A binder for the Nudix hydrolase domain-containing protein of Clostridium gasigenes faces a surface of mixed chemistry. At the site considered here, a helix lies beside β-strands and the start of the chain, and nonpolar side chains sit among charged and hydroxyl-bearing ones. The problem is to cover the former while leaving the latter with suitable partners.

The target sequence is: MSKVISCSLIIKDDFNNVLIIQRKVKKGQPKVWSLLNREIKGKETIEKCLEKIAKDDLKGIVFNFTPFKEFTINENAINTSYTGIIKESIILHKDIIGSKWINKRVLDEYDFAKDNKEILLEFFESIK

The starting nanobody is: EVQLVESGGGLVQAGGSLRLSCVASGISGFLYRMAWYRQPPGNERDWVATIGFGRTEYADSVKGRFTVSRDNAKNTLYLQMNSLEPEDTATYYCWDQFRDIWGQGTLVTVSS

This is the structural model for those sequences.
Amino acid sequence: MSKVISCSLIIKDDFNNVLIIQRKVKKGQPKVWSLLNREIKGKETIEKCLEKIAKDDLKGIVFNFTPFKEFTINENAINTSYTGIIKESIILHKDIIGSKWINKRVLDEYDFAKDNKEILLEFFESIK
Amino acid sequence: EVQLVESGGGLVQAGGSLRLSCVASGISGFLYRMAWYRQPPGNERDWVATIGFGRTEYADSVKGRFTVSRDNAKNTLYLQMNSLEPEDTATYYCWDQFRDIWGQGTLVTVSS
Repeated sequence: MSKVISCSLIIKDDFNNVLIIQRKVKKGQPKVWSLLNREIKGKETIEKCLEKIAKDDLKGIVFNFTPFKEFTINENAINTSYTGIIKESIILHKDIIGSKWINKRVLDEYDFAKDNKEILLEFFESIK
Repeated sequence: EVQLVESGGGLVQAGGSLRLSCVASGISGFLYRMAWYRQPPGNERDWVATIGFGRTEYADSVKGRFTVSRDNAKNTLYLQMNSLEPEDTATYYCWDQFRDIWGQGTLVTVSS
């Protein structure tokens, strides 16, 4: 049985722009963009994992968690992705040094952490 | 409150088929990542099948015989069981992994 070991959160607005973020990296490492994501810890539920993304990284609440797709990380490990919305201004965690709202048109302008571009491509292809 | 209720269990002869249902109530959205487990008499609960988003998975013992599916309009998870064997005798449970919620179970008895 494959195990869900991590969650990714696709924060979107009414125009299907998606929030991407950039975290601090050690000197000499490339700065990359990513979705908000979190490893599942202990026996926490997927729901709790997603809520902690909102609390820890956005200092807020994300609404309307909606399943999107599951992505294989390795042989028996899955990253599960969800969409969500925010209704108020966000306060980013101190380790987040940049954020942008992007659409499909500008996706290729950014360097992404492993597998994050695939998730975004799948999302943008799913909307019409 | 979210509740899961299984149905469709019963007595069936070996080689027969059954379709189990798991109806979710108290939700205002989609069925999330869901699974079927079974508990044979006197044994631990064993994984049977999982349905996620764009994928399904089966325990080796049921591959090719069982099919998991869902109908989001009815908030219902299904398990189609074909070519049943006496070893499939168990109480079958559905599990909502998103919320960690279990149903009450439905008994399946497969006679020789």

Residues are numbered sequentially along each chain, without an antibody numbering scheme. All structures and outcomes reflect how a predictive model sees the interface, and none is a laboratory measurement. Each variant is built on the current lead, initially the starting design, and compared with it.

The first replacement is F98N, in the binder's CDR3. F98 rests against target I46, E47 and L50 on the helix and Y82 on a strand, and its backbone hydrogen-bonds to that of E47. F98N likely makes a much looser binder. No reliable pose emerges, perhaps because a small polar amide covers this largely nonpolar patch poorly.

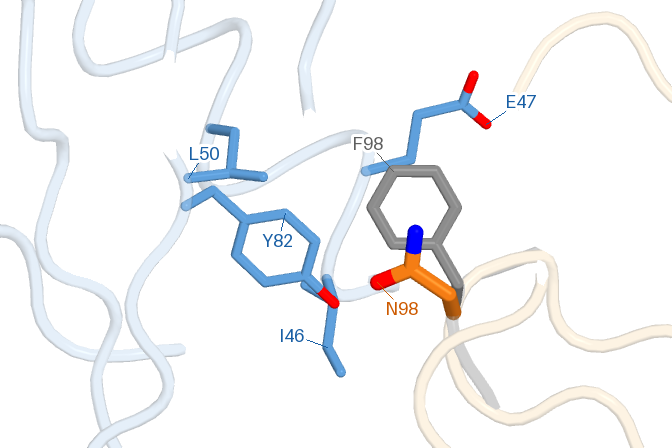
F98N is overlaid on the earlier pose near I46, E47, L50 and Y82, with the old side chain gray, the new one orange and target residues blue. Dashes in these pictures mark polar contacts in a single prediction; the text follows the consensus of the predictions, so the two can differ.

R33F, in CDR1, replaces an arginine that contacts target V4 and forms a salt bridge with target E70. Predicted affinity turns out far lower, and the binder cannot be placed with confidence. A phenyl ring offers the carboxylate neither charge nor hydrogen bonds, which may explain the loss.

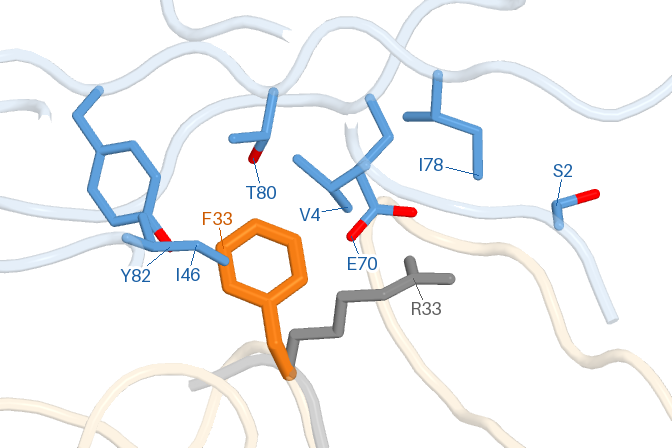
R33F is overlaid on the earlier pose near target V4, I46 and E70.

F98H puts a different ring against target I46, E47, L50 and Y82. With histidine there, modelled affinity falls steeply and the pose becomes uncertain. Aromaticity alone seems insufficient when the ring is smaller and more polar.

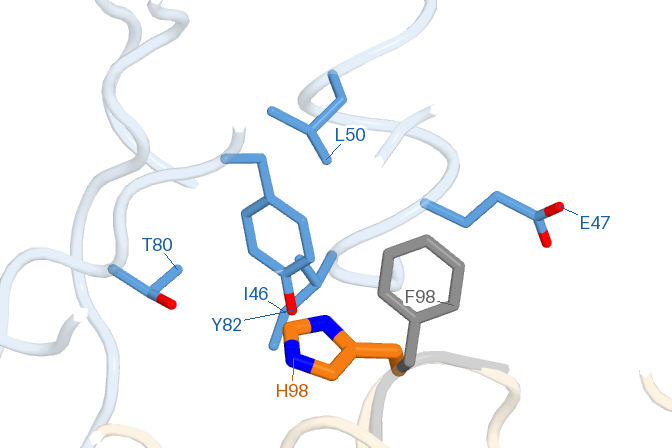
F98H is overlaid on the earlier pose among target I46, E47, L50 and Y82.

R99H alters a CDR3 residue that only grazes target T45 and E47. The prediction is a large decline from the current lead, without a dependable pose. Such light contacts do not explain it, although losing a positive charge near E47 could contribute.

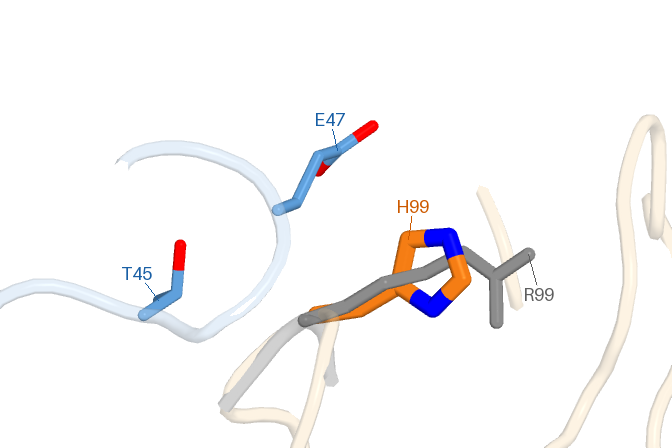
R99H is overlaid on the earlier pose beside target T45 and E47.

R55T and F98P come together. R55, in CDR2, hydrogen-bonds to target T72 and lies against I78, while F98 covers the helix patch. The pair likely gives a much looser binder, with no clear docking arrangement. Threonine lacks arginine's reach, and proline lacks both a phenyl ring and a backbone NH, but their effects cannot be separated.

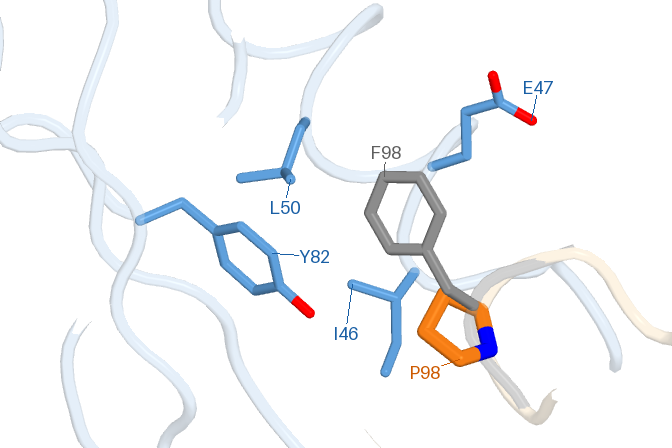
F98P, one of the paired replacements, is overlaid on the earlier pose near target I46, E47, L50 and Y82.

G52L adds a side chain in CDR2 where glycine just brushes target E70. Computed affinity comes out far lower, and no trustworthy complex forms. There may be little room here, or the loop may need backbone angles that glycine adopts most easily.

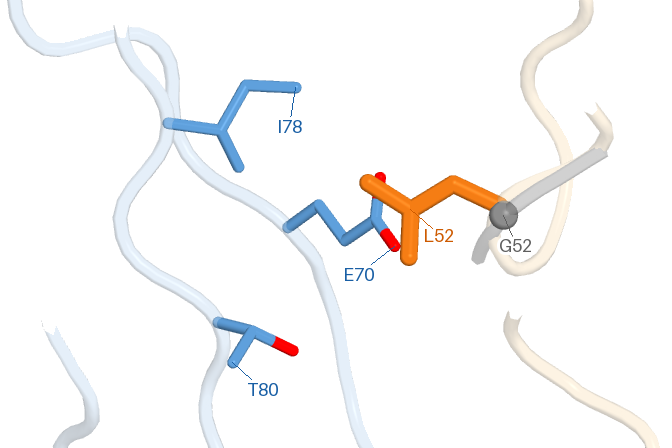
G52L is overlaid on the earlier pose near target E70, I78 and T80.

G52M is paired with Q97I, which replaces a CDR3 glutamine lying against target I46. With both in the binder, expected affinity drops sharply and the pose is unresolved. Crowding at position 52 would again fit, so this variant says little about isoleucine at 97.

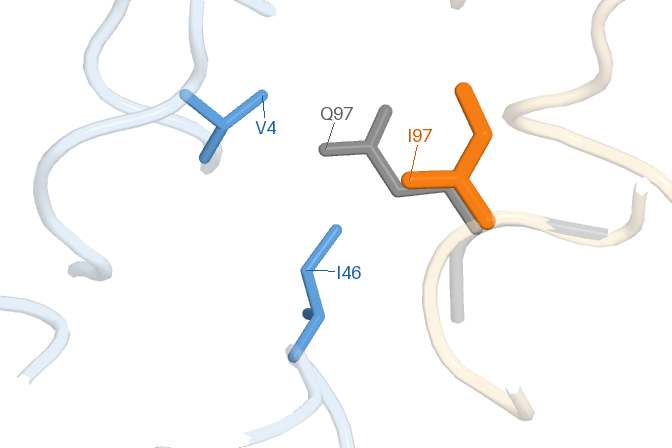
Q97I, one of the paired replacements, is overlaid on the earlier pose near target V4 and I46.

F53I changes a CDR2 ring that sits on target P67 and K69. The prediction is an improvement, and this variant becomes the current lead. I53 keeps those contacts, adds packing on target E70 and hydrogen-bonds to it through the binder's backbone. Binder R55 also gains a salt bridge with E70. The compact, branched side chain probably lets the loop settle closer to the strand.

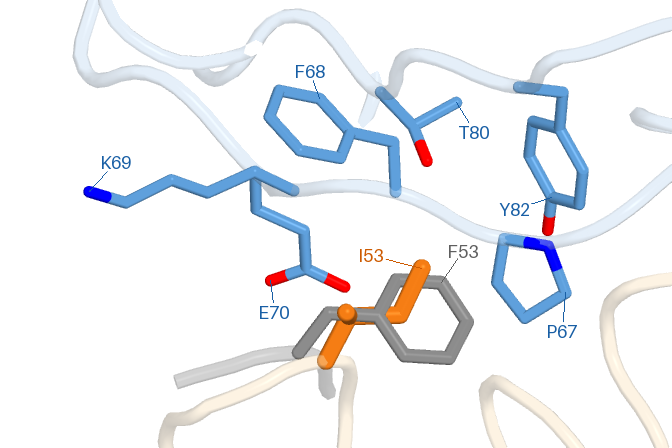
F53I is shown against target P67, F68, K69 and E70.

Y32P replaces a CDR1 tyrosine in contact with target P67 and Y82. It likely makes a much tighter binder and is carried forward alongside F53I. Proline touches the same residues, while binder D100 loses its packing on target T45. The contacts do not account for the gain, but proline may stiffen the loop in a suitable shape while still supplying a nonpolar surface.

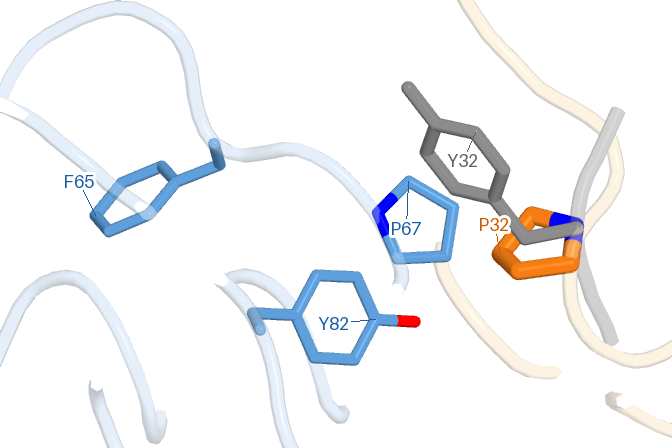
Y32P is shown beside target F65, P67 and Y82.

F98S exchanges the ring on target I46, E47, L50 and Y82 for a small alcohol. Predicted affinity ends up far lower, with no credible pose. Serine presumably leaves most of the patch uncovered.

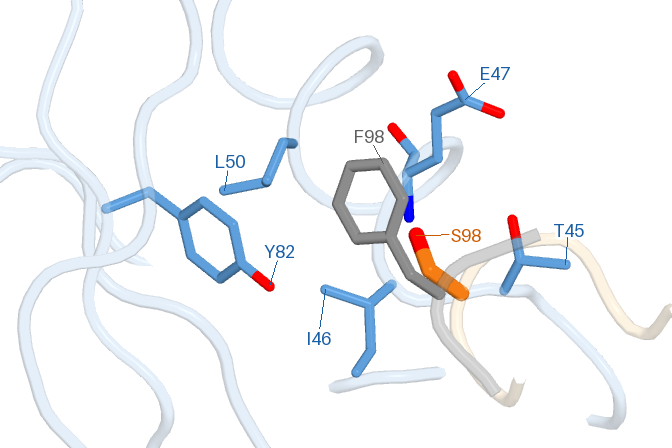
F98S is overlaid on the earlier pose near target I46, E47, L50 and Y82.

E57H replaces a CDR2 glutamate that packs against target S2 and hydrogen-bonds to both its side chain and its backbone. With histidine in its place, modelled affinity falls a long way and the placement is doubtful. An imidazole probably cannot reproduce the way a carboxylate accepts these bonds.

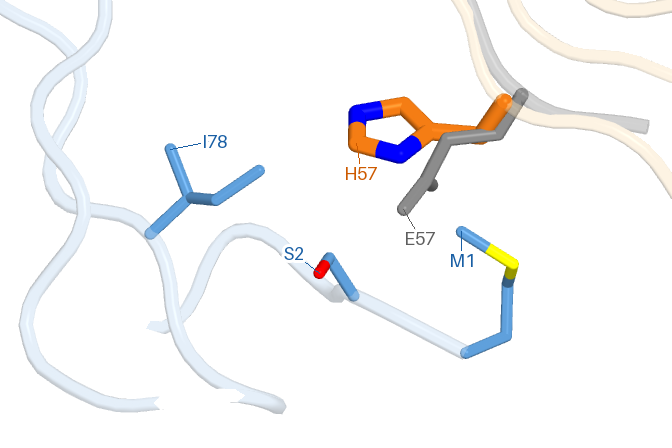
E57H is shown near target M1, S2 and I78.

F98W enlarges the ring that meets target I46, E47, L50 and Y82. The computed result is a large decline from the current lead. Yet tryptophan keeps those contacts and the backbone bond, and also reaches target F65. Contacts alone do not explain this; the bulkier indole may fit only with strain.

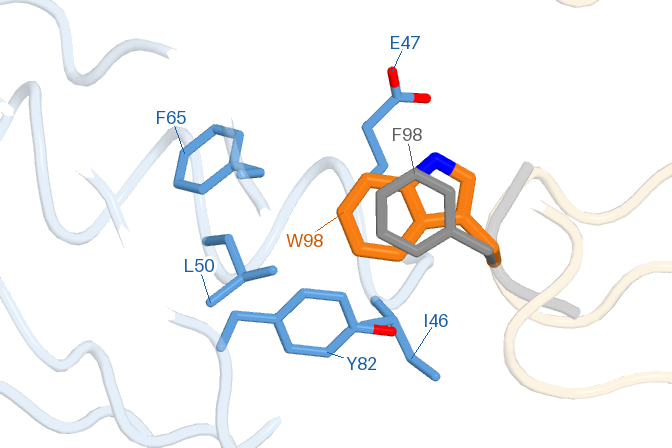
F98W is shown among target I46, E47, L50, F65 and Y82.

R33H comes with I53L. In the current lead, R33 touches target V4 and pairs with E70, while I53 lies along target P67, F68, K69 and E70. Together the replacements likely make a looser binder. H33 packs on target I46, E70 and T80 and hydrogen-bonds to E70, T80 and Y82, but the salt bridge is gone. L53 keeps the backbone bond but misses F68. Elsewhere, binder P32 leaves target Y82, and binder R55 loses its bond to T72. The new hydrogen bonds apparently do not repay these losses, though neither replacement can be singled out.

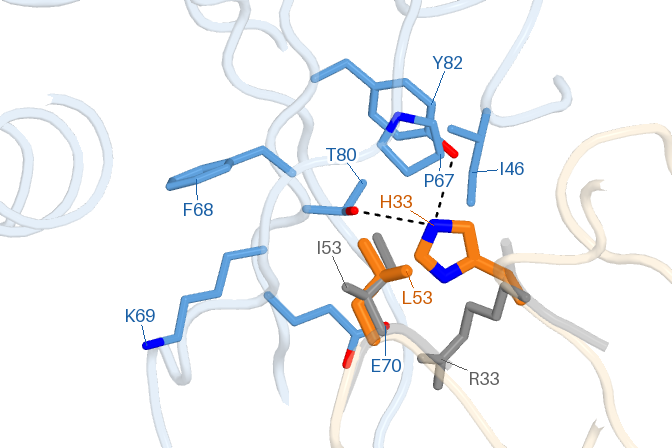
R33H and I53L are shown with target I46, P67, K69, E70, T80 and Y82.

F98L puts an aliphatic side chain where the ring meets target I46, E47, L50 and Y82. Expected affinity turns out lower. Leucine retains I46, E47 and the backbone bond but reaches neither L50 nor Y82, and binder P32 also parts from Y82. Hydrophobicity seems to preserve only part of the fit.

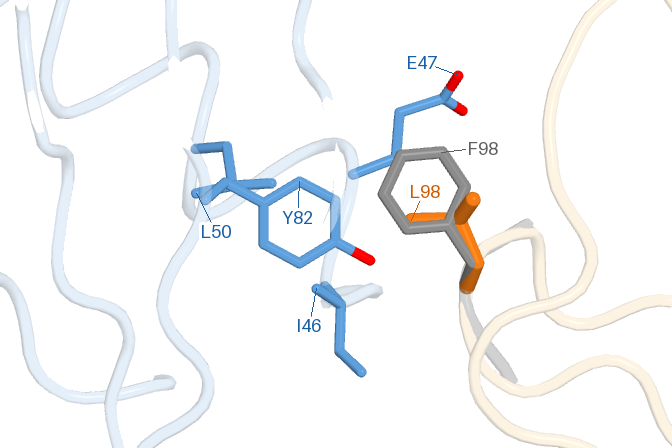
F98L is shown near target I46, E47, L50 and Y82.

R33K and I53Y alter both the salt-bridge partner of target E70 and the residue lying along target P67 to E70. With these in the binder, predicted affinity falls heavily and no pose is convincing. Lysine keeps the charge but not the guanidinium geometry, and tyrosine restores ring bulk at 53; either could be responsible.

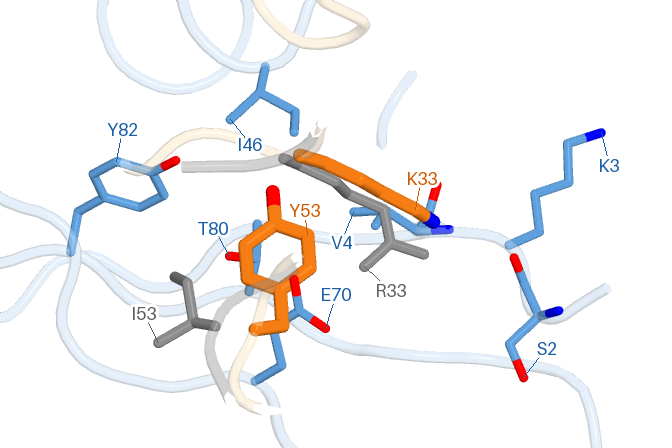
R33K and I53Y are overlaid on the earlier pose near target V4, I46, E70 and Y82.

G54D is combined with D100G. G54, in CDR2, has no steady contact with the target, and D100, in CDR3, only skims target T45. The prediction is a large improvement, and both replacements enter the current lead. G100 still just skims T45, while D54 sits near the like charge of target E70, normally a penalty. Binder R55, however, now packs on E70 and hydrogen-bonds to its backbone. Aspartate may help position that arginine, or glycine may relax CDR3 and remove a negative charge near target E47, so the credit stays with the pair.

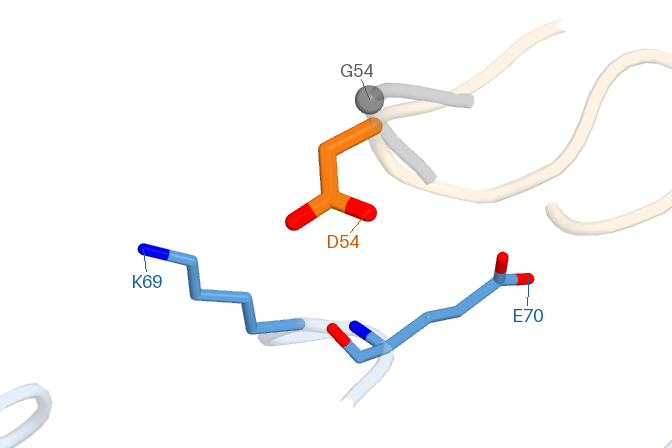
G54D is shown near target K69 and E70.

F98I replaces a ring that, in the current lead, touches target I46, E47 and Y82. It likely yields a much looser binder. Isoleucine keeps I46, E47 and the backbone bond, but both it and binder P32 lose Y82. As with leucine, a branched aliphatic group seems unable to span helix and strand.

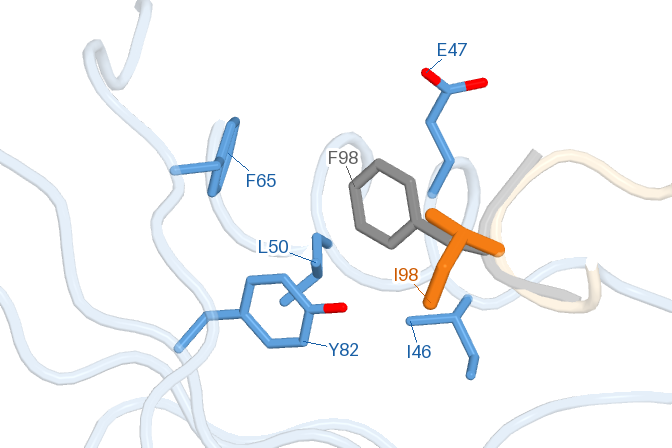
F98I is shown near target I46, E47, L50, F65 and Y82.

G52V places a small branched side chain where glycine lightly touches target E70. Computed affinity proves far lower, and the binder finds no settled pose. This agrees with the leucine and methionine variants and suggests a need for glycine's small size or backbone freedom.

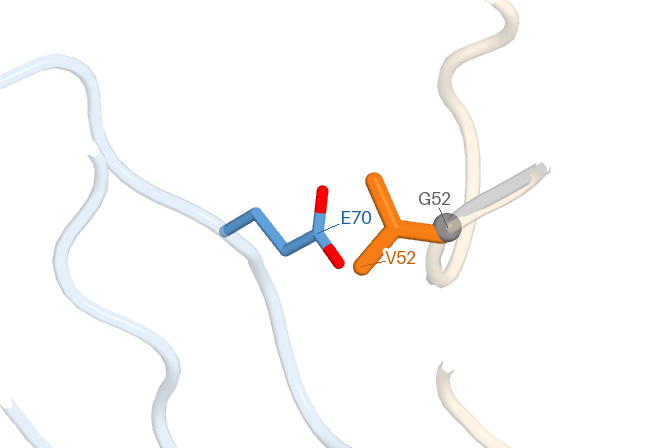
G52V is overlaid on the earlier pose beside target E70.

The best design overall carries Y32P, F53I, G54D and D100G. It has a confidently modelled interface and is predicted to bind far better than the start.

Its sequence is: EVQLVESGGGLVQAGGSLRLSCVASGISGFLPRMAWYRQPPGNERDWVATIGIDRTEYADSVKGRFTVSRDNAKNTLYLQMNSLEPEDTATYYCWDQFRGIWGQGTLVTVSS

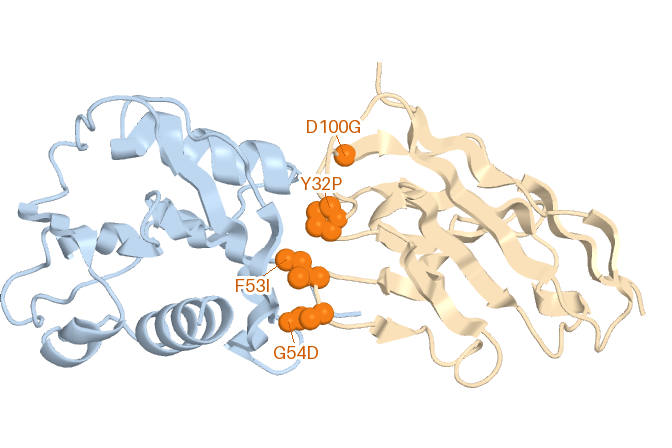
The final complex shows the target in pale blue, the binder in pale orange and the side chains that differ from the start as orange spheres.

For this target, the predictions favor phenylalanine at binder position 98, spanning target I46, E47 and Y82 with a backbone bond to E47. Polar, aliphatic and larger substitutes all fare worse. Around target E70, they favor arginines at 33 and 55 for salt bridges, and isoleucine at 53 for close packing and a backbone hydrogen bond. Proline at 32 suits target P67 and Y82, and glutamate at 57 suits target S2. Binder F30, W47 and Q97 add packing on target T66 and P67, M1, and I46, respectively, while D54 and G100 are supported only as a pair.

The predictions argue against adding a side chain at binder position 52, or replacing R99 with histidine, although both residues hardly touch the target. They also caution against trading an established charge pair or a close fit for extra contacts.